# Fitting an antibody to a pentapeptide repeat protein

The target is a bacterial pentapeptide repeat-containing protein. The site is made almost entirely of loops, mixing acidic side chains with exposed aromatic ones, and the binder is an antibody Fv. All structures and binding outcomes here are computed rather than measured.

Target sequence: MVPYGRNLSTNCSGIELIEEDLSYTNLEEFDLSKANLQKTDLSYANLRGADLSEASLQGANLRGADLTGAYLNRTNLQGADLDGAALEYVDLSTSIYNEETIWTKGFSPNDDTGLEESFGNILD

Starting antibody: VH: EVQLVQSGAEVKKPGESLKISCKGSGYIFTSGYIGWVRQMPGKGLEWMGIISTASSSTRYSPSFQGQVTISADKSISTAYLQWSSLKASDTAMYYCARGPQASLNMQFWGQGTLVTVSS VL: DIQMTQSPSSLSASVGDRVTITCRASQSIRFDLNWYQQKPGKAPKLLIYAADELASGVPSRFSGSGSGTDFTLTISSLQPEDFATYYCQQSRGLSNTFGQGTKVEVK

Computed backbone of the complex, before any changes:
Amino acid sequence: MVPYGRNLSTNCSGIELIEEDLSYTNLEEFDLSKANLQKTDLSYANLRGADLSEASLQGANLRGADLTGAYLNRTNLQGADLDGAALEYVDLSTSIYNEETIWTKGFSPNDDTGLEESFGNILD
Amino acid sequence: EVQLVQSGAEVKKPGESLKISCKGSGYIFTSGYIGWVRQMPGKGLEWMGIISTASSSTRYSPSFQGQVTISADKSISTAYLQWSSLKASDTAMYYCARGPQASLNMQFWGQGTLVTVSS
Amino acid sequence: DIQMTQSPSSLSASVGDRVTITCRASQSIRFDLNWYQQKPGKAPKLLIYAADELASGVPSRFSGSGSGTDFTLTISSLQPEDFATYYCQQSRGLSNTFGQGTKVEVK
Repeated sequence: MVPYGRNLSTNCSGIELIEEDLSYTNLEEFDLSKANLQKTDLSYANLRGADLSEASLQGANLRGADLTGAYLNRTNLQGADLDGAALEYVDLSTSIYNEETIWTKGFSPNDDTGLEESFGNILD
Repeated sequence: EVQLVQSGAEVKKPGESLKISCKGSGYIFTSGYIGWVRQMPGKGLEWMGIISTASSSTRYSPSFQGQVTISADKSISTAYLQWSSLKASDTAMYYCARGPQASLNMQFWGQGTLVTVSS
Repeated sequence: DIQMTQSPSSLSASVGDRVTITCRASQSIRFDLNWYQQKPGKAPKLLIYAADELASGVPSRFSGSGSGTDFTLTISSLQPEDFATYYCQQSRGLSNTFGQGTKVEVK
């Protein structure tokens, strides 16, 4: 379903969607690179294989979202809520997050000894 | 210290089964991925596939889909690569590797397992 | 599947030379490119991840550049321990394919 009258075809690079409600939407394999998704509700969205490279998800609600295989290169996740999100096959090595970022249960990007400072800077 | 220790070299005949292992230590085994890489004698690196050690979800290279099985046993922090019927063309060095948590790069490598399949 | 093509297949160089190795992807992989070094009889070693990020413990004479489809590994001043084979690898597709390798040999 194309949400709320916006034409969100797969090519949405750089789109401004600040504080929008995109919960339960199908965004599979969408190009959302460089998108401004600050404080956007993406809860339970299908983001499988979506390109979120260089996007801002600062303060976004990603609870229950399916991010399997999504591209999060240089993505801002500060303050994002990823509890219950599927994070299989994502690479967070260049993602930005902080102590306010909520991760899915049993997941901790800071738990890998010897690489904490080279993996995901905390920018508070 | 993150370490991946692989099982020892194997000498096998065509048609035999084989399961080689990769035991991880020094990190939370279920916090990432184990990938497998083949290197045939004198040849380059070939990505075979990867497993999420938390969920056992796998992805395979098309060249290896249906040819090998990748699995893990979280109770002993061990990933496996398995053939049901070896071919002489399976003669190669096999590496396991992982990145830091939540990373798909291959920063930590096992020492390799040499598999020789002679006809 | 995303194919990775390295150039050259081999090169001869002397200590102190500036060495460049290129890698081309069959489609855009944005920044999802790693570089590895492998010496005979040893497992590969990660040098660069995310196209231009230096891996921990890797000397600063190694650098990576590029995005999209065209990538370069540079060794600014070749050292004796740098004679090895170098591989690029993309990590964007469903398979994380390697390039065919570039052997750097003593001139």

Numbering runs sequentially along each chain. Antibody residues are marked heavy or light, and unmarked residues belong to the target. Each variant is built on the best design so far, the parent sequence.

## Around Tyr89 and the neighboring loops

Heavy Ser52 starts out hydrogen bonded to the target's Glu88, and heavy Arg59 rests against Tyr89. Once heavy S52A and R59H are made, the predicted interaction is strengthened, and this becomes the parent sequence. Heavy Ala52 gives up the Glu88 bond but touches Tyr89 and bonds to it through the backbone, while heavy His59 stays against it. The smaller residues may let the tyrosine settle more snugly.

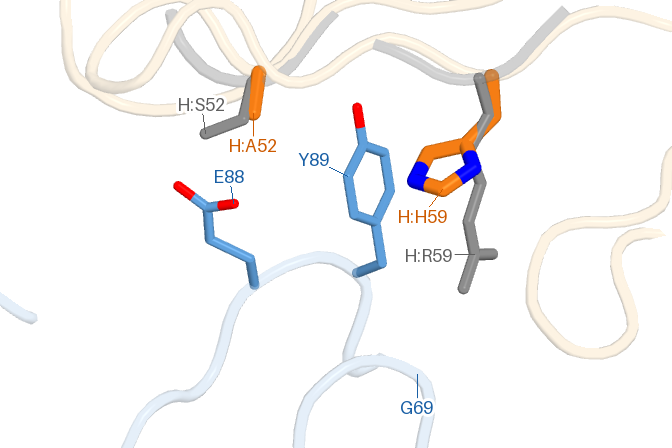
Heavy S52A and R59H beside Glu88 and Tyr89, with old side chains in gray, new ones in orange and target residues in blue. These views use one predicted model apiece and draw its polar contacts as dashes; some don't hold up in repeat predictions, and the text doesn't count them.

Heavy I51R and R98K replace residues that only graze the target, at Tyr89 and at Asp111 and Gly114 respectively. Set against the parent sequence, this variant is a weaker predicted binder. Heavy Lys98 forms a salt bridge with Asp111, but heavy Gln101 loses Phe107 and its bond to the Ser108 backbone, which may outweigh the new charge pair.

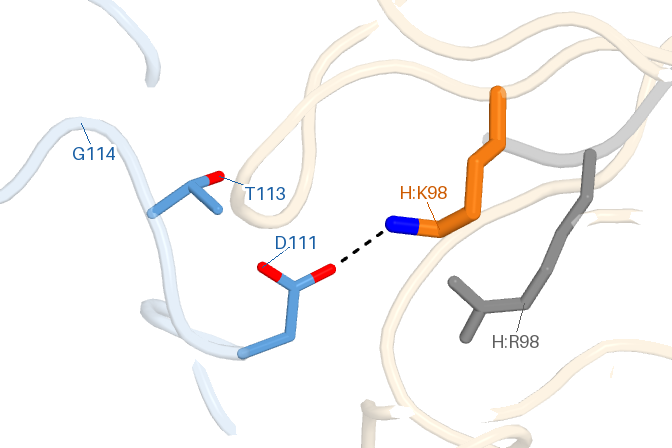
Heavy R98K near Asp111, Thr113 and Gly114.

Heavy Ile50 lies against Tyr89, and light Tyr49 against Ser93. Engineered into the parent sequence, heavy I50M and light Y49Q sharply loosen modelled binding. No reliable complex emerges, so the cause is uncertain, though both replacements trade a shape-defining side chain for a flexible one.

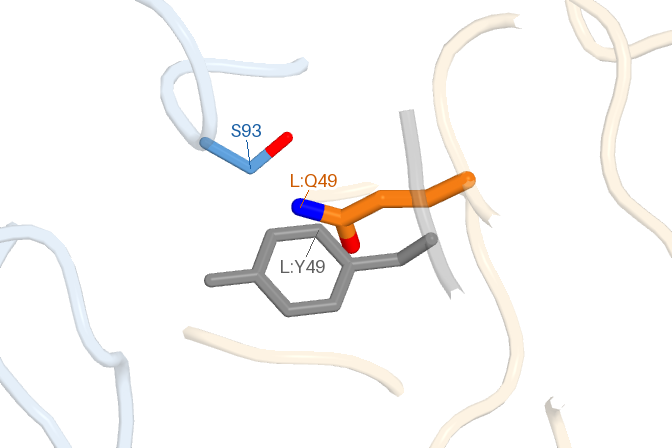
Light Y49Q beside Ser93.

Heavy A52F alters a Tyr89 contact, and light R92L replaces an arginine that pairs with Asp51 and leans on Tyr71. This binder is expected to hold the target far less avidly than the parent sequence. Its placement is unresolved. Phenylalanine may crowd Tyr89, and leucine cannot form the salt bridge.

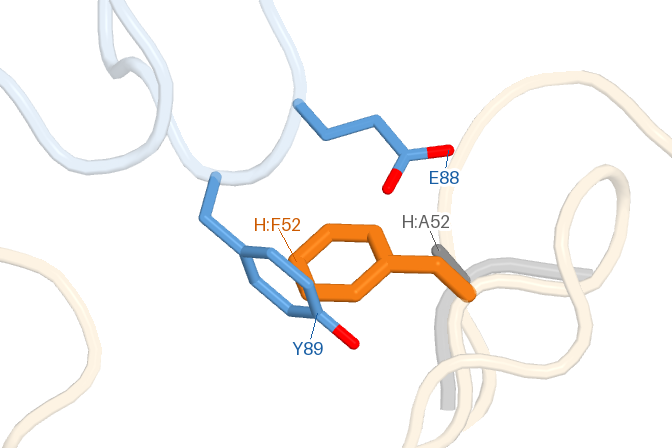
Heavy A52F near Glu88 and Tyr89, laid onto the earlier design's pose.

## The rim of the interface

Heavy Gly26 brushes Gly114 and Glu116, heavy Phe108 brushes Thr113, and light Gly93 brushes Gly69 and Tyr71. After heavy G26S, heavy F108G and light G93S, the binder shows a predicted loss in affinity. None of the new residues keeps a steady contact, and heavy Pro100 leaves Asp111. Adding and removing glycines may change the shape of the loops.

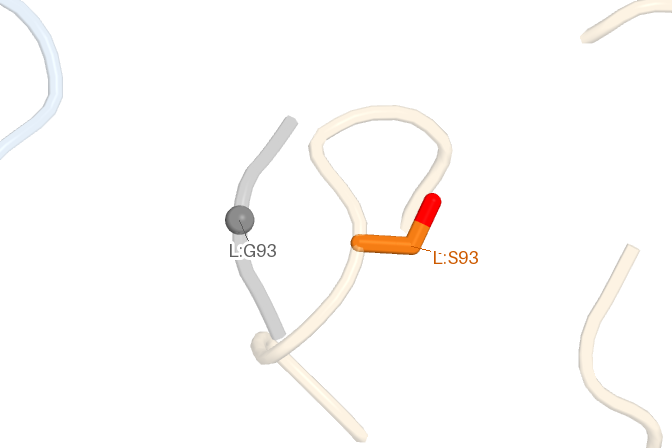
Light G93S, with the old binder laid onto the new pose and no target residue close enough to draw.

Heavy P100M replaces a proline resting on Asp111 and Asp112, and comes with light G93I, at the glycine near Tyr71. The computed result is a steep decline from the parent sequence, with no dependable binding arrangement. Proline restrains a backbone and glycine permits unusual turns, so either loop could lose its shape.

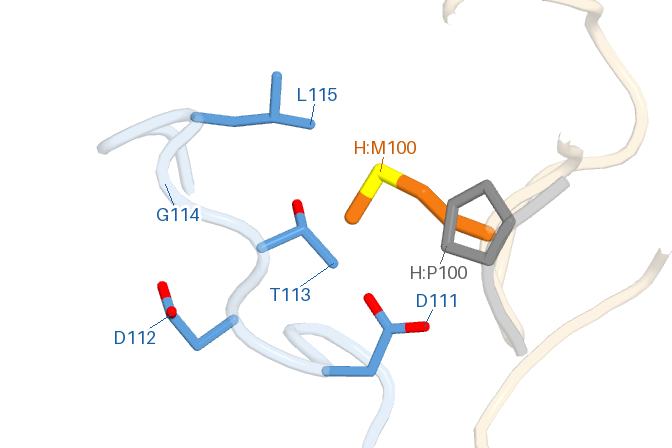
Heavy P100M beside the target stretch from Asp111 to Leu115.

Heavy Ser31 hydrogen bonds to Asp111, light Glu53 has no lasting contact, and light Leu94 touches Tyr89. Once heavy S31R, light E53K and light L94T are made, the modelled interaction is strengthened, and all three carry forward. Heavy Arg31 only skims Gly106, Ser108 and Asp111, and light Thr94 stays on Tyr89. Light Lys53 reaches the target's Thr94, though close to the like-charged Arg74. The contacts offer little explanation, but extra positive charge may suit this acidic target.

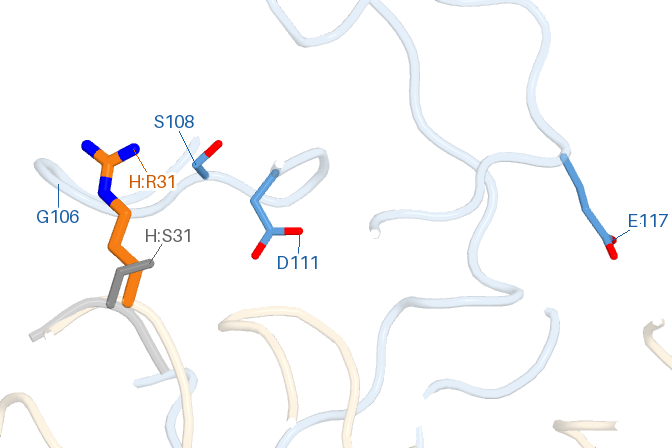
Heavy S31R near Gly106, Ser108, Asp111 and Glu117.

Heavy A52L and light G93M enlarge two small residues near Tyr89: the alanine contacts it directly, while the glycine skims it along with Gly69 and Tyr71. Set against the parent sequence, this variant is a much weaker predicted binder. It cannot be placed with confidence, and crowding at either position is plausible.

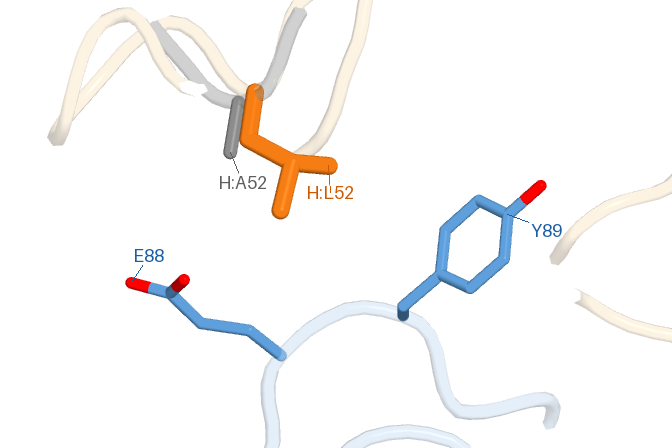
Heavy A52L beside Glu88 and Tyr89.

## Polar contacts and the heavy CDR3 loop

Light Asp32 hydrogen bonds to Asn73, and light Asp52 forms a salt bridge with Arg74. Engineered into the parent sequence, light D32H and D52H greatly loosen predicted binding. No trustworthy pose remains. Histidine is bulkier and lacks the negative charge, so it probably stands in poorly at one or both positions.

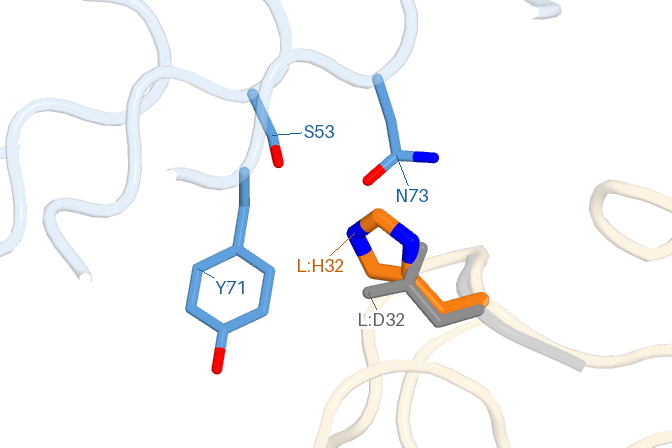
Light D32H near Ser53, Tyr71 and Asn73, laid onto the earlier design's pose.

Heavy S57D, heavy A102G and light K53E come next. The serine has a backbone bond to Tyr89, the alanine bonds to the Leu92 backbone while nestling among Leu92, Phe107 and Pro109, and the lysine touches Thr94. This binder is expected to hold the target less avidly than the parent sequence. Heavy Gly102 keeps the backbone bond but loses the nonpolar contacts, heavy Asp57 brings negative charge beside Glu88, and light Glu53 only grazes Thr94. Lost packing and repulsion may outweigh new contacts with Asn110 and Asp112.

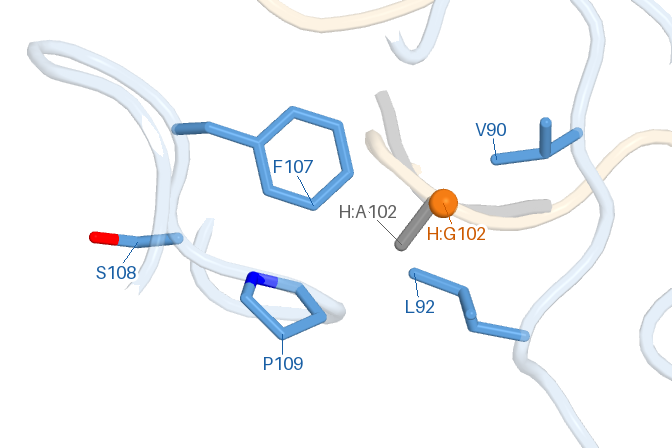
Heavy A102G among Val90, Leu92, Phe107, Ser108 and Pro109.

Light Y49I and R92Y replace the tyrosine against Ser93 and the arginine that engages Asp51 and Tyr71. After both, the binder shows approximate parity in predicted affinity, and the parent sequence stays. Light Ile49 now meets Leu115, and light Tyr92 meets Arg6. These contacts may offset those lost, so the Asp51 salt bridge from this position appears dispensable in some settings.

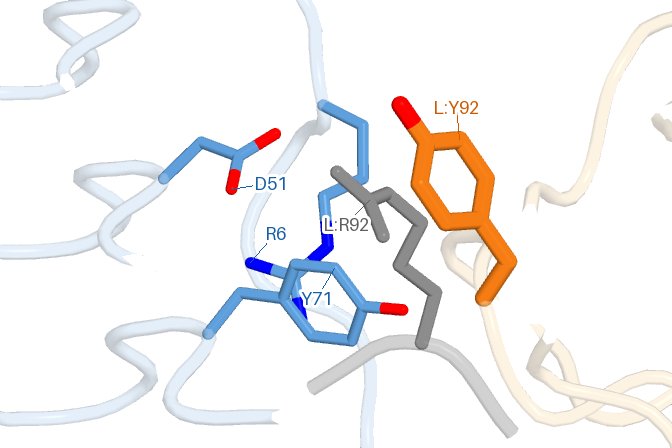
Light R92Y with Arg6, Asp51 and Tyr71.

Heavy I51K changes a residue at the fringe of Tyr89, while heavy L104R replaces a leucine that lies against Tyr89 and Asp91 and has a backbone bond to the latter. Computed affinity falls far below that of the parent sequence, and no convincing complex forms. Although arginine might seem suited to Asp91, putting charges in place of these nonpolar residues may disrupt packing.

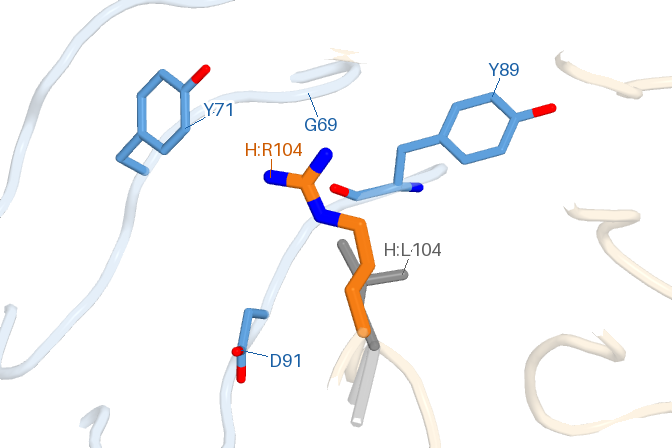
Heavy L104R near Gly69, Tyr71, Tyr89 and Asp91.

## The walls around Tyr89

Heavy Ala52, heavy Ser57 and light Thr94 all contact Tyr89. Once heavy A52R, heavy S57R and light T94A are made, the predicted interaction is severely undermined. The model finds no settled arrangement. Nearby Glu88 could attract arginine, but there may be too little room for such long side chains.

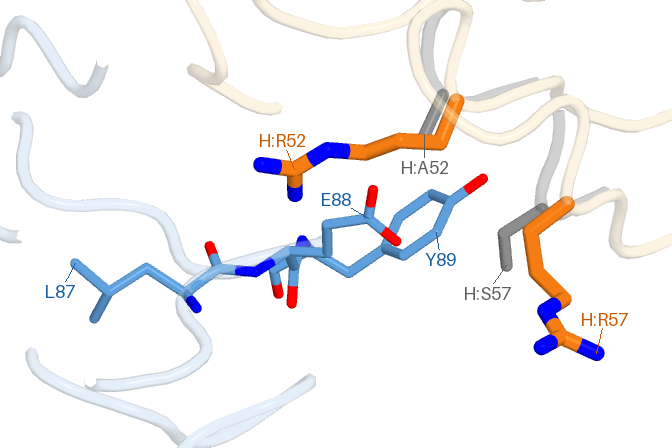
Heavy A52R and S57R near Leu87, Glu88 and Tyr89, laid onto the earlier design's pose.

Heavy H59F replaces the histidine against Tyr89, and light D52Q replaces the aspartate paired with Arg74. Set against the parent sequence, this variant is a far weaker predicted binder, with no reliable pose. Glutamine gives up the charge pair, and phenylalanine may fit less well than the smaller, polar ring. Either could be responsible.

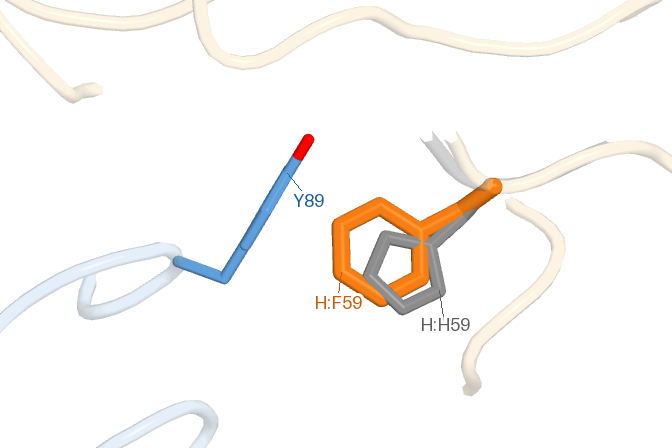
Heavy H59F beside Tyr89, laid onto the earlier design's pose.

## In and around the CDR loops

Heavy Asn105 lightly touches Asp91 and Ser93, while heavy Phe108 now has no steady target contact. Engineered into the parent sequence, heavy N105H and F108L tighten modelled binding, and both are kept. Heavy His105 only grazes Ser93, and heavy Leu108 makes no lasting contact. Direct contacts do not explain the gain, which may come from better support of the heavy CDR3 loop.

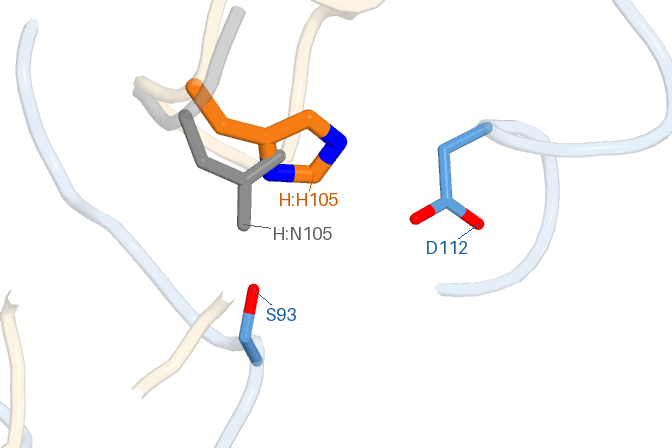
Heavy N105H near Ser93 and Asp112.

Heavy I28T changes a residue with no steady contact, and light D32N neutralizes an aspartate that bonds to Asn73 but sits near the like-charged Asp91. This binder is expected to hold the target less avidly than the parent sequence. Light Asn32 keeps the bond, and heavy Thr28 stays clear of the target, but the pose shifts. Heavy Pro100 loses Asp112 and heavy Leu104 loses its Asp91 bond, which may cost more than relieving the repulsion gains.

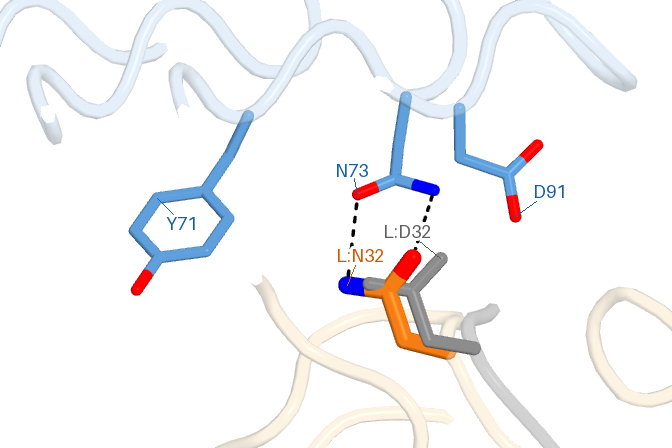
Light D32N with Tyr71, Asn73 and Asp91.

Heavy A52M replaces the alanine against Glu88 and Tyr89, and heavy Q101M replaces a glutamine that touches Phe107 and bonds to the Ser108 backbone. After both, the binder shows a large predicted loss in affinity. The methionines keep the packing contacts but not the hydrogen bonds. The pose also shifts, and heavy Tyr33 loses Tyr89, suggesting that added bulk at heavy 52 may pry this region apart.

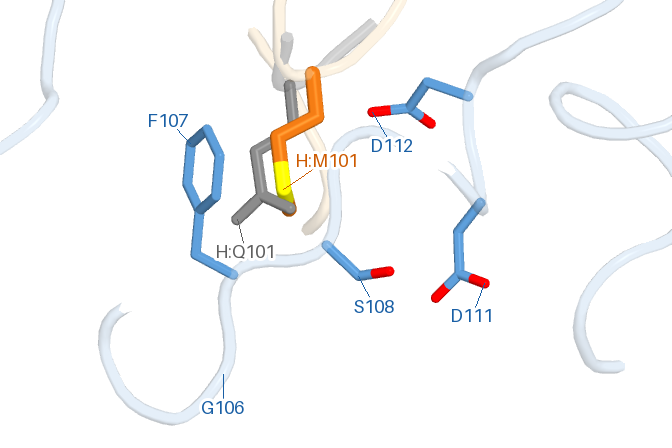
Heavy Q101M near Gly106, Phe107, Ser108, Asp111 and Asp112.

## What the target wants

The best design carries heavy S31R, S52A, R59H, N105H and F108L with light E53K and L94T. Its predicted binding is far better than that of the starting antibody, although the modelled interface is only moderately confident.

Final antibody: VH: EVQLVQSGAEVKKPGESLKISCKGSGYIFTRGYIGWVRQMPGKGLEWMGIIATASSSTHYSPSFQGQVTISADKSISTAYLQWSSLKASDTAMYYCARGPQASLHMQLWGQGTLVTVSS VL: DIQMTQSPSSLSASVGDRVTITCRASQSIRFDLNWYQQKPGKAPKLLIYAADKLASGVPSRFSGSGSGTDFTLTISSLQPEDFATYYCQQSRGTSNTFGQGTKVEVK

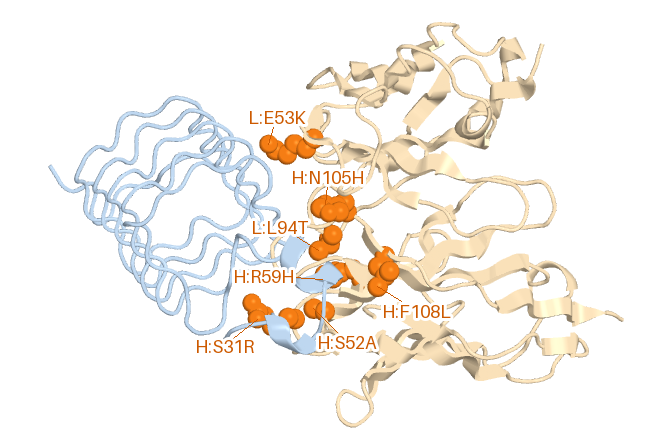
The whole final complex, with the target in pale blue, the binder in pale orange and side chains that differ from the start as orange spheres.

The predictions favor a close fit around Tyr89, supplied by heavy Tyr33, Ile50, Ala52, Ser57, His59 and Leu104 and light Thr94, with heavy Ser55 bonding to Glu88. Heavy 52 appears to need a small side chain: every variant with a large one there fares much worse, though each also carries other replacements.

In heavy CDR3, they favor Pro100 against Asp112, Gln101 as a hydrogen-bonding partner for Ser108, the small nonpolar Ala102 among Leu92, Phe107 and Pro109, and a nonpolar Leu104. Positive side chains suit the acidic edges, where heavy Arg31 pairs with Asp111 in the final model and light Arg30 pairs with Asp51 and Glu54. Light Arg92 also engages Asp51 but seems more negotiable.

The predictions also favor keeping aspartate at light 32 and 52 and glycine at light 93. They argue against bulk around Tyr89, negative charge beside Glu88 and charged replacements at heavy 51 or 104. Because every variant combines replacements, these preferences are inferences from the overall pattern.